# Editing an antibody against a Clostridium copper chaperone

The target, a copper chaperone from Clostridium: MRSVIKVLELKNASDVVTIKKAISNKTGVLAIQINIEKREINVVYDDYLLTINDMVDCIEDLGYSIL

The starting antibody Fv, numbered sequentially along each chain: VH: EVQLVESGGGLVQPGGSLRLSCAASGFTFSDYFMNWVRQAPGKGLEWVGEIRNKENDYTTHYAESVKGRFTISRDDSKNSLYLQMNSLKTEDTAVYYCARFTYNISYGFPDFDYESPWGQGTTVTVSS VL: DIVMTQTPLSLSVTPGQPASISCKSSQSISLDPDSSFLNWVLQKPGQSPQRLIYEASKRDSGVPDRFSGSGSGTDFTLKISRVEAEDVGVYYCMQEADGYTFGQGTKLEIK

Folding the sequences together gives this model.
Amino acid sequence: MRSVIKVLELKNASDVVTIKKAISNKTGVLAIQINIEKREINVVYDDYLLTINDMVDCIEDLGYSIL
Amino acid sequence: EVQLVESGGGLVQPGGSLRLSCAASGFTFSDYFMNWVRQAPGKGLEWVGEIRNKENDYTTHYAESVKGRFTISRDDSKNSLYLQMNSLKTEDTAVYYCARFTYNISYGFPDFDYESPWGQGTTVTVSS
Amino acid sequence: DIVMTQTPLSLSVTPGQPASISCKSSQSISLDPDSSFLNWVLQKPGQSPQRLIYEASKRDSGVPDRFSGSGSGTDFTLKISRVEAEDVGVYYCMQEADGYTFGQGTKLEIK
């Protein structure tokens, strides 16, 4: 499963690393790409193990607003 | 083919003004942050400043050495980046490059675009 | 501001021999062990700069595999396993963790 999560703001390398670390450590995440210019988190994941909402909740709990 | 082409360099007196342009082609210019970098004769590279894209409110950041004197702008409809230089000093003498840098990370995506193009540069000489 | 310090500033190498360039940042630019915001840029004589290495160790397309980058935290190294004549120029490290800062450059010459 491939999904794109768009956020309100990604400012710098610290935001990128914070999100990458939190999402990449979840069981079922196979690939991640974060683009600051587009404010997008692209994820490939096993949807038997993980839902898009699990990742959205994780990102929101870190303090980022989902669009 | 991705290209960046600077223009507008020349000879100017101290205290004068000059406006540089950078024409972009081969990529969606409006999606990217853009940078100016300079190189004084016989010296190393010095970052001048950044302008972000429309999604990031076109915010700008400057090196301390140019803050208050230089202004970066862009016109996405013309695929163009600009550097307005005011109150020029002899130490501003340099070749000026426009460049595209990227913060982005990718793990497990084999087709990620990692390109970081530089232009060929335009020469500014500040001399009385 | 993050200061980038390169050593040596000049390097003269016999063709076929290895070369090593060190870059040290004033604070960590590896925000975790797997994420380093360090690039290596080469400016060949009479040319504009071009990136060789990104994320400390990843080669750009078309860069020969004799170039390798390594390091994390504050200490980074660019190695050329066998220097060739086309490798002459000035090598810069650049951090992009917090703004952008270049090292002073290392001039590589053939002996």

All structures and effects of edits were inferred from computational predictions, not measured.

## The heavy-chain loops

In the first step, heavy-chain Glu55→Tyr/Ile105→Leu with light-chain Glu96→Arg made predicted binding go down. Tyr55 lay against target Arg39, but lacked glutamate's salt bridges to it and to Lys6. Leu105 stayed on the target helix, and Arg96 found no lasting partner. The lost charge pairing was a plausible cause, though not an isolated one.

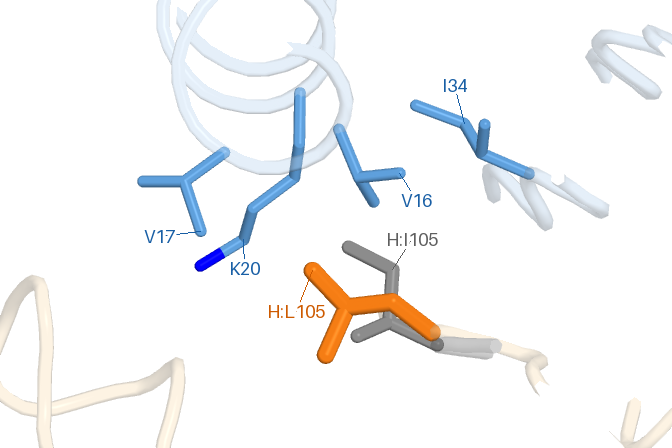
Heavy-chain Ile105→Leu, with the old side chain gray, the new one orange, and target Val16, Val17, Lys20 and Ile34 blue. In every panel, a dashed line is a polar contact in that particular model; the text follows the consensus of the predictions, so the two can differ.

With heavy-chain Tyr32→Trp present, the binder's modelled hold loosened sharply. Tyr32 had only grazed target Glu37. The variant could not be placed reliably on the target, so no contacts explained the loss.

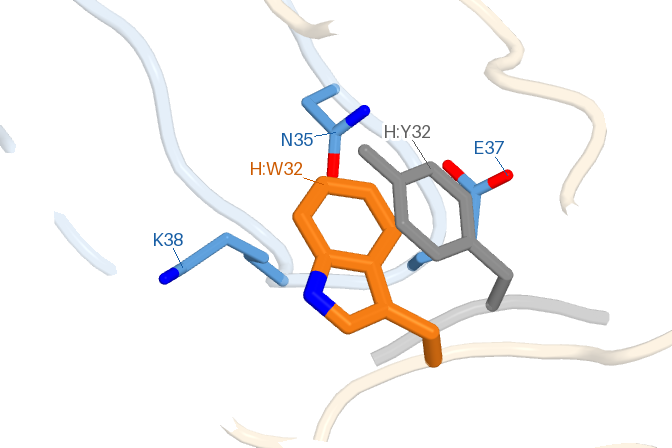
Heavy-chain Tyr32→Trp near target Asn35, Glu37 and Lys38.

On the next prediction, heavy-chain Asn104→Ser/Ile105→Val/Phe109→Met made binding weaker. Ser104 lacked asparagine's hydrogen bond to the target Ile36 backbone, and Val105 no longer packed against Ile34. Phe109 had covered a broad patch including target Ala31, Ile32 and Gln33, whereas Met109 reached only Ala31. The starting sequence remained the working design.

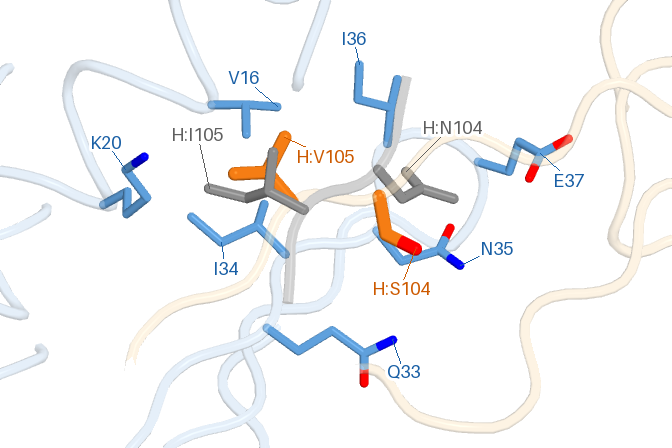
Heavy-chain Asn104→Ser/Ile105→Val with target Val16, Lys20, Ile34, Asn35 and Ile36.

Predicted binding after heavy-chain Asn53→Lys/Asn56→Lys with light-chain Ser35→Ala deteriorated greatly, and no dependable model of the complex emerged. Both asparagines had hydrogen-bonded to the target Glu37 backbone, while Ser35 had rested on Val17. Lysines may have been unwelcome so near the target's positive Lys38 and Arg39.

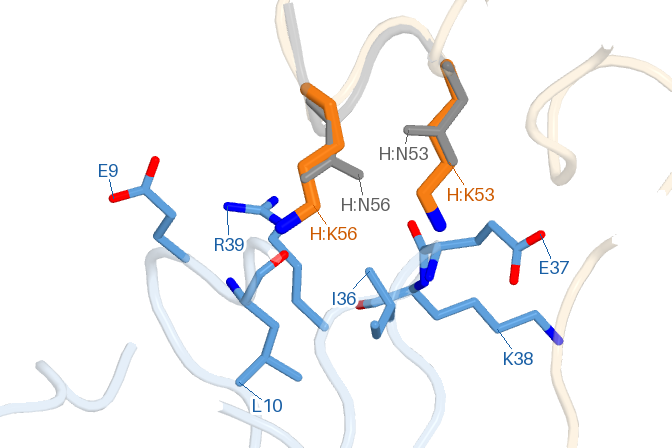
Heavy-chain Asn53→Lys/Asn56→Lys, overlaid on the earlier pose, near target Glu37, Lys38 and Arg39.

Modelling suggested that, upon heavy-chain Phe33→Tyr/Ile105→Glu/Tyr107→Glu, the binder roughly retained its affinity. Glu105 formed a salt bridge with target Lys20, Glu107 hydrogen-bonded to Ser24, and both kept their backbone bonds to the target strand. These gains may have offset the packing lost on target Ile32, Ile34 and Ile36. The edits were not kept.

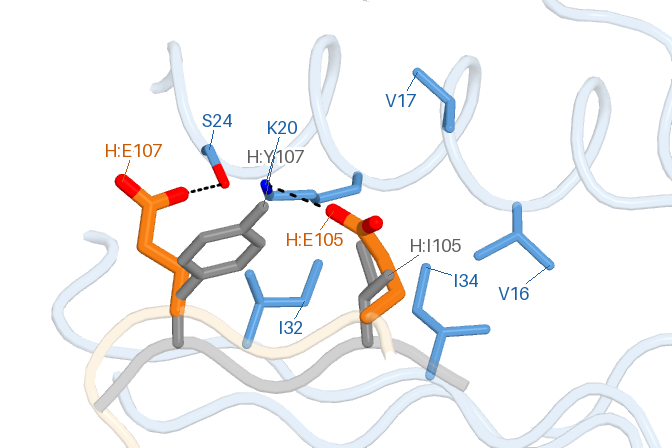
Heavy-chain Ile105→Glu/Tyr107→Glu with target Lys20, Ser24, Ile32 and Ile34.

## The target's strand and the loop around Glu37

Introduced into the working design, heavy-chain Tyr32→His/Ile105→Val/Phe109→Met produced a gain in predicted binding and was carried forward. His32 packed against target Glu37 and hydrogen-bonded to it, where tyrosine had scarcely reached. Val105 kept target Val16 but lost packing on Lys20 and Ile34, and Met109 covered Ala31, Ile32 and Gln33. The same valine and methionine had fared worse alongside Ser104, suggesting that gaining His32, keeping Asn104, or both made the difference.

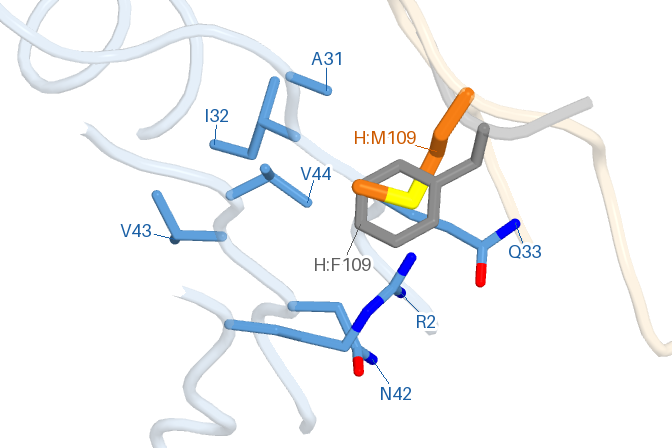
Heavy-chain Phe109→Met with target Arg2, Ala31, Ile32, Gln33, Asn42 and Val44.

When heavy-chain Asp111→Ala/Asp113→Leu was made in this new working design, computed binding went down. Asp111 had only brushed target Gln33, but Asp113 had formed a salt bridge with Lys38. Neither replacement made a stable contact, and heavy-chain Ser106 lost its hydrogen bond to target Gln33. These polar losses probably contributed, and both aspartates stayed.

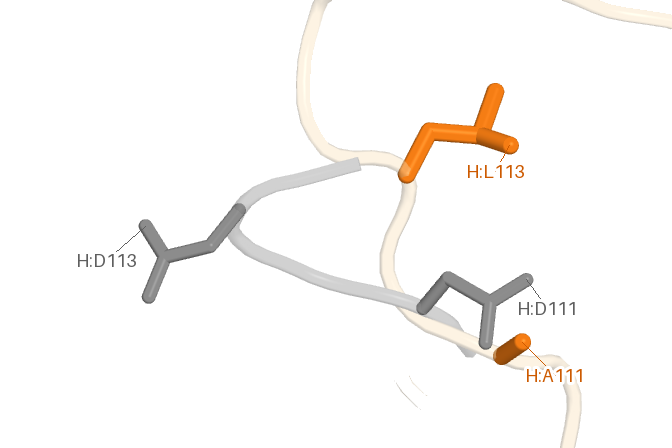
Heavy-chain Asp111→Ala/Asp113→Leu, with the old binder overlaid on the new pose and no target residue near enough to draw.

With heavy-chain Asn56→His/Asn104→Ser/Ser106→Ile in place, the predicted hold loosened. His56 traded a hydrogen bond to the target Glu37 backbone for bonds to Ile36 and Arg39, while heavy-chain Glu55 lost its salt bridge to that arginine. Ile106 left target Gln33 for Lys20, and Ser104 bonded to Gln33 instead. The new bonds apparently did not repay the old, and the edits were dropped.

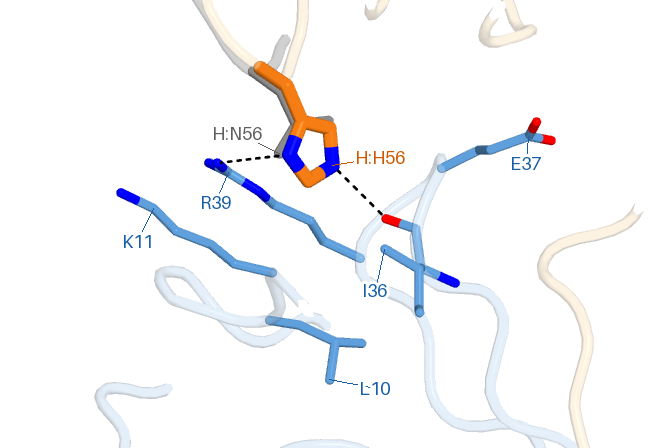
Heavy-chain Asn56→His near target Ile36, Glu37 and Arg39.

By prediction, heavy-chain Tyr103→Leu made binding little different. Tyrosine had touched target Glu37 and shared a backbone hydrogen bond with Ile36, whereas leucine had no consistent contact. Those interactions seemed dispensable, or were balanced by new packing elsewhere. Tyr103 stayed.

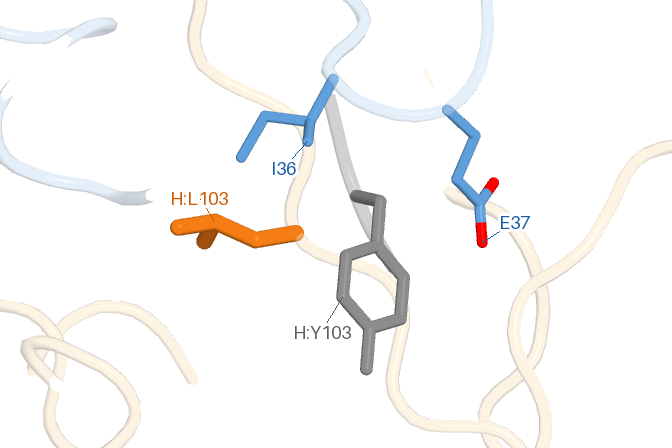
Heavy-chain Tyr103→Leu beside target Ile36 and Glu37.

## Between the target's helix and strand

Introduced alone, heavy-chain Val105→Ile produced a gain in modelled binding, and the original isoleucine rejoined the working design. Both residues touched target Val16 and paired with the Ile34 backbone, so their own contacts did not explain the gain. The extra carbon may have seated the loops better, since heavy-chain Asn104 now reached target Gln33 and light-chain Asp32 reached target Lys21.

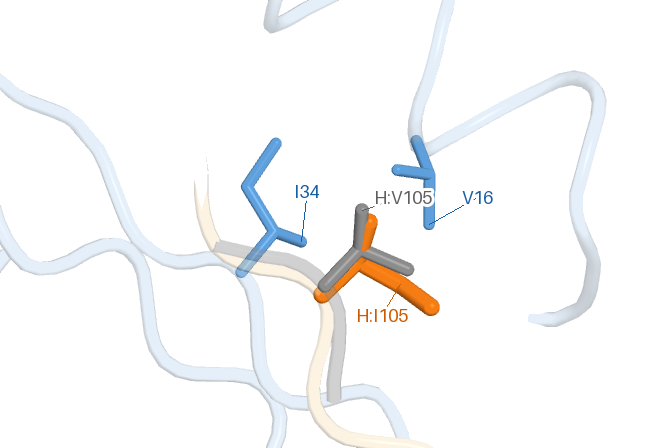
Heavy-chain Val105→Ile with target Val16 and Ile34.

Computed binding after heavy-chain Phe33→Trp/Met109→Gln with light-chain Leu31→Tyr deteriorated severely. Trp33 preserved phenylalanine's contacts, and Tyr31 exchanged packing on target Ala13 for a hydrogen bond to Lys21. Gln109 nearly abandoned the strand that methionine had covered. A polar amide may have suited that partly nonpolar patch poorly, though any of the edits could have contributed.

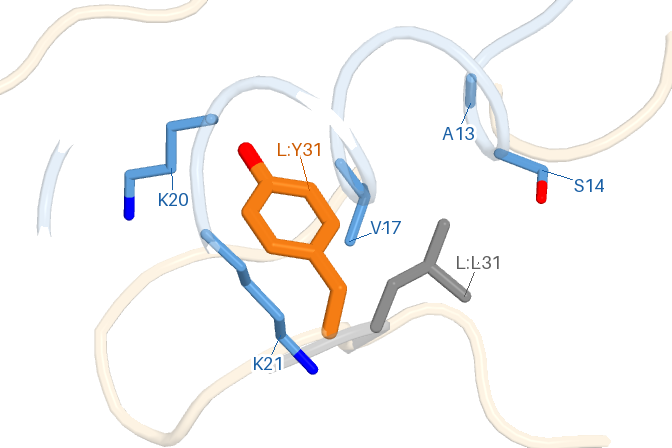
Light-chain Leu31→Tyr near target Ala13, Val17 and Lys21.

Modelling suggested that, upon heavy-chain Asp31→Thr/Tyr107→Gly, the binder lost much of its affinity. Position 31 stayed at the fringe of target Glu37. Gly107 kept the backbone bond to target Ile32 but had no side chain to lay against Lys20 and Ile32, and heavy-chain Asn56 and Tyr103 lost their bonds to the target loop. Since glutamate had been tolerated at 107 alongside other edits, missing bulk or added flexibility seemed likelier than a strict need for a ring.

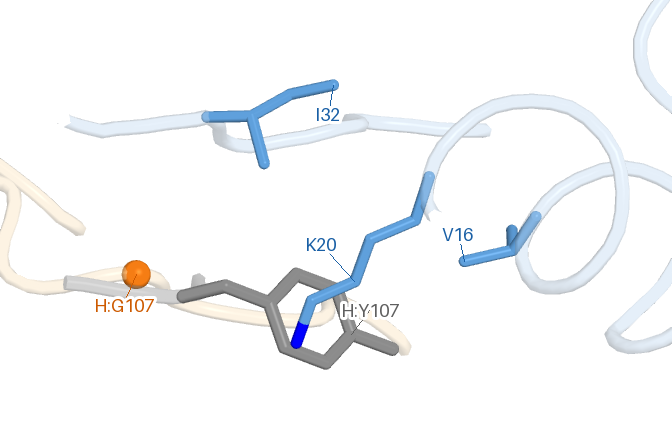
Heavy-chain Tyr107→Gly with target Val16, Lys20 and Ile32.

Making heavy-chain Asn104→Thr/Tyr107→Phe sent predicted binding up, and both edits entered the working design. Thr104 kept the packing on target Gln33 and Asn35 and added a hydrogen bond to Asn35. Phe107 reproduced tyrosine's contacts, suggesting that the ring's hydroxyl was unnecessary. The new bond was a possible explanation, but neither edit was tested alone.

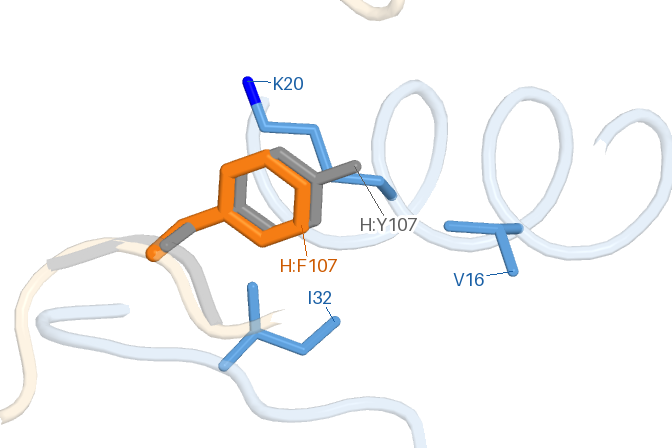
Heavy-chain Tyr107→Phe with target Val16, Lys20 and Ile32.

## Around the target's charged side chains

With heavy-chain Phe101→Tyr/Thr104→Ser and light-chain Asp32→Ser present, the expected hold loosened greatly. Phe101 had merely skimmed target Glu37, but Thr104 had bonded to Asn35 and Asp32 had formed a salt bridge with Lys20. Removing that charge and threonine's methyl group may have mattered, although the variant's placement was too uncertain to tell.

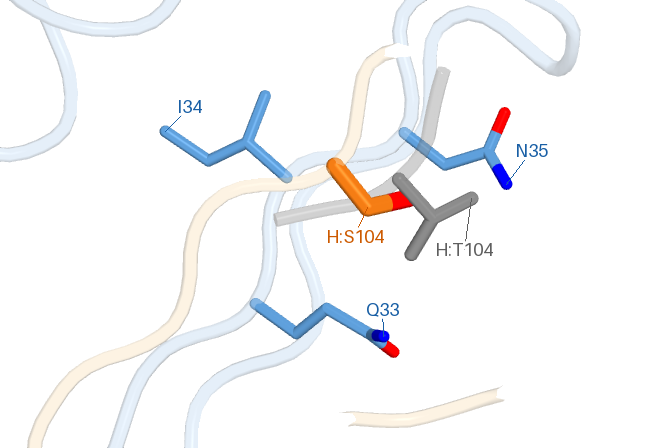
Heavy-chain Thr104→Ser beside target Gln33, Ile34 and Asn35.

In the prediction, heavy-chain Phe33→Ala made binding far weaker. The ring had covered target Ile36 and Glu37, while alanine reached only Glu37. Heavy-chain His32 lost its grip on that glutamate, and heavy-chain Arg52 left the target Lys11 backbone to pair with it. The ring probably both buried Ile36 and organized its neighbours.

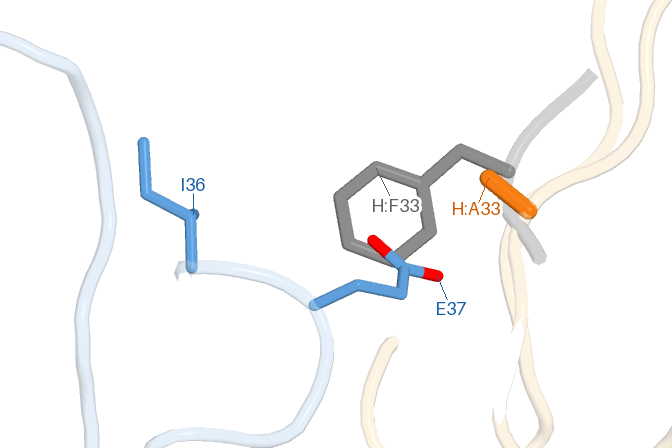
Heavy-chain Phe33→Ala with target Ile36 and Glu37.

Introduced into the working design, heavy-chain Glu55→Ala produced a large loss in predicted binding. Alanine gave up the salt bridges to target Lys6 and Arg39, along with packing on Lys38 and Arg39. This single edit supported the earlier suggestion from Tyr55 that the basic patch favored an acidic partner.

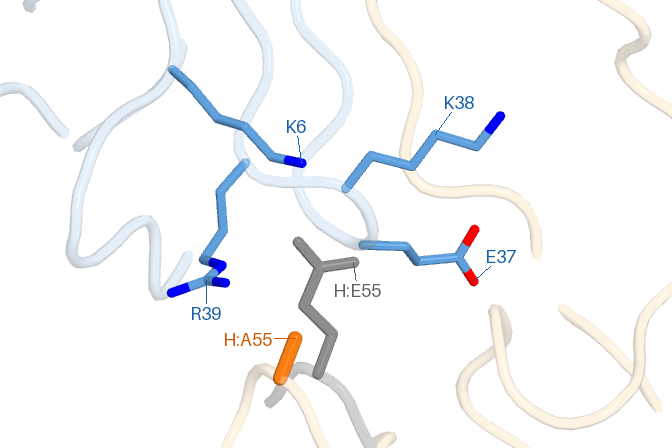
Heavy-chain Glu55→Ala near target Lys6, Glu37, Lys38 and Arg39.

## The whole interface

The best design carried heavy-chain Tyr32→His/Asn104→Thr/Tyr107→Phe/Phe109→Met and an unchanged light chain. It was predicted to bind far better than the start, with a confidently modelled interface.

Its sequence: VH: EVQLVESGGGLVQPGGSLRLSCAASGFTFSDHFMNWVRQAPGKGLEWVGEIRNKENDYTTHYAESVKGRFTISRDDSKNSLYLQMNSLKTEDTAVYYCARFTYTISFGMPDFDYESPWGQGTTVTVSS VL: DIVMTQTPLSLSVTPGQPASISCKSSQSISLDPDSSFLNWVLQKPGQSPQRLIYEASKRDSGVPDRFSGSGSGTDFTLKISRVEAEDVGVYYCMQEADGYTFGQGTKLEIK

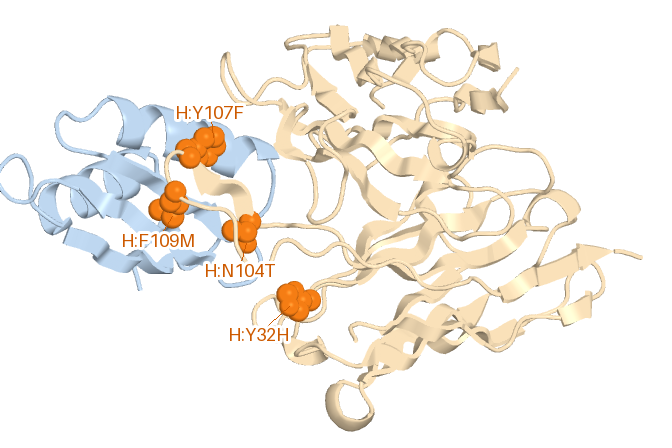
The final complex, with the target pale blue, the binder pale orange and side chains that differ from the start as orange spheres.

The predictions favored a heavy-chain CDR3 loop that paired its backbone with target Ile32 and Ile34. Within it, isoleucine outperformed valine at 105, and the best combination had a small hydrogen-bonding threonine at 104, a substantial side chain such as phenylalanine at 107, and nonpolar methionine at 109. Position 103 tolerated leucine.

Around the target's Glu37 loop, the clearest preferences were an acid at heavy-chain 55, facing target Lys6 and Arg39, and an aromatic ring at heavy-chain 33, over target Ile36. Heavy-chain His32, Asn53 and Asn56 supplied hydrogen bonds to Glu37. On the target helix, light-chain Leu31 and Phe37 covered Val17, and light-chain Asp32 paired with Lys20.

The predictions argued most directly against alanine at heavy-chain 33 or 55 and tryptophan at heavy-chain 32. Less certainly, because the edits came in groups, they disfavored lysines at heavy-chain 53 and 56, serine at 104, glycine at 107, glutamine at 109, and removal of the aspartates that paired with target lysines.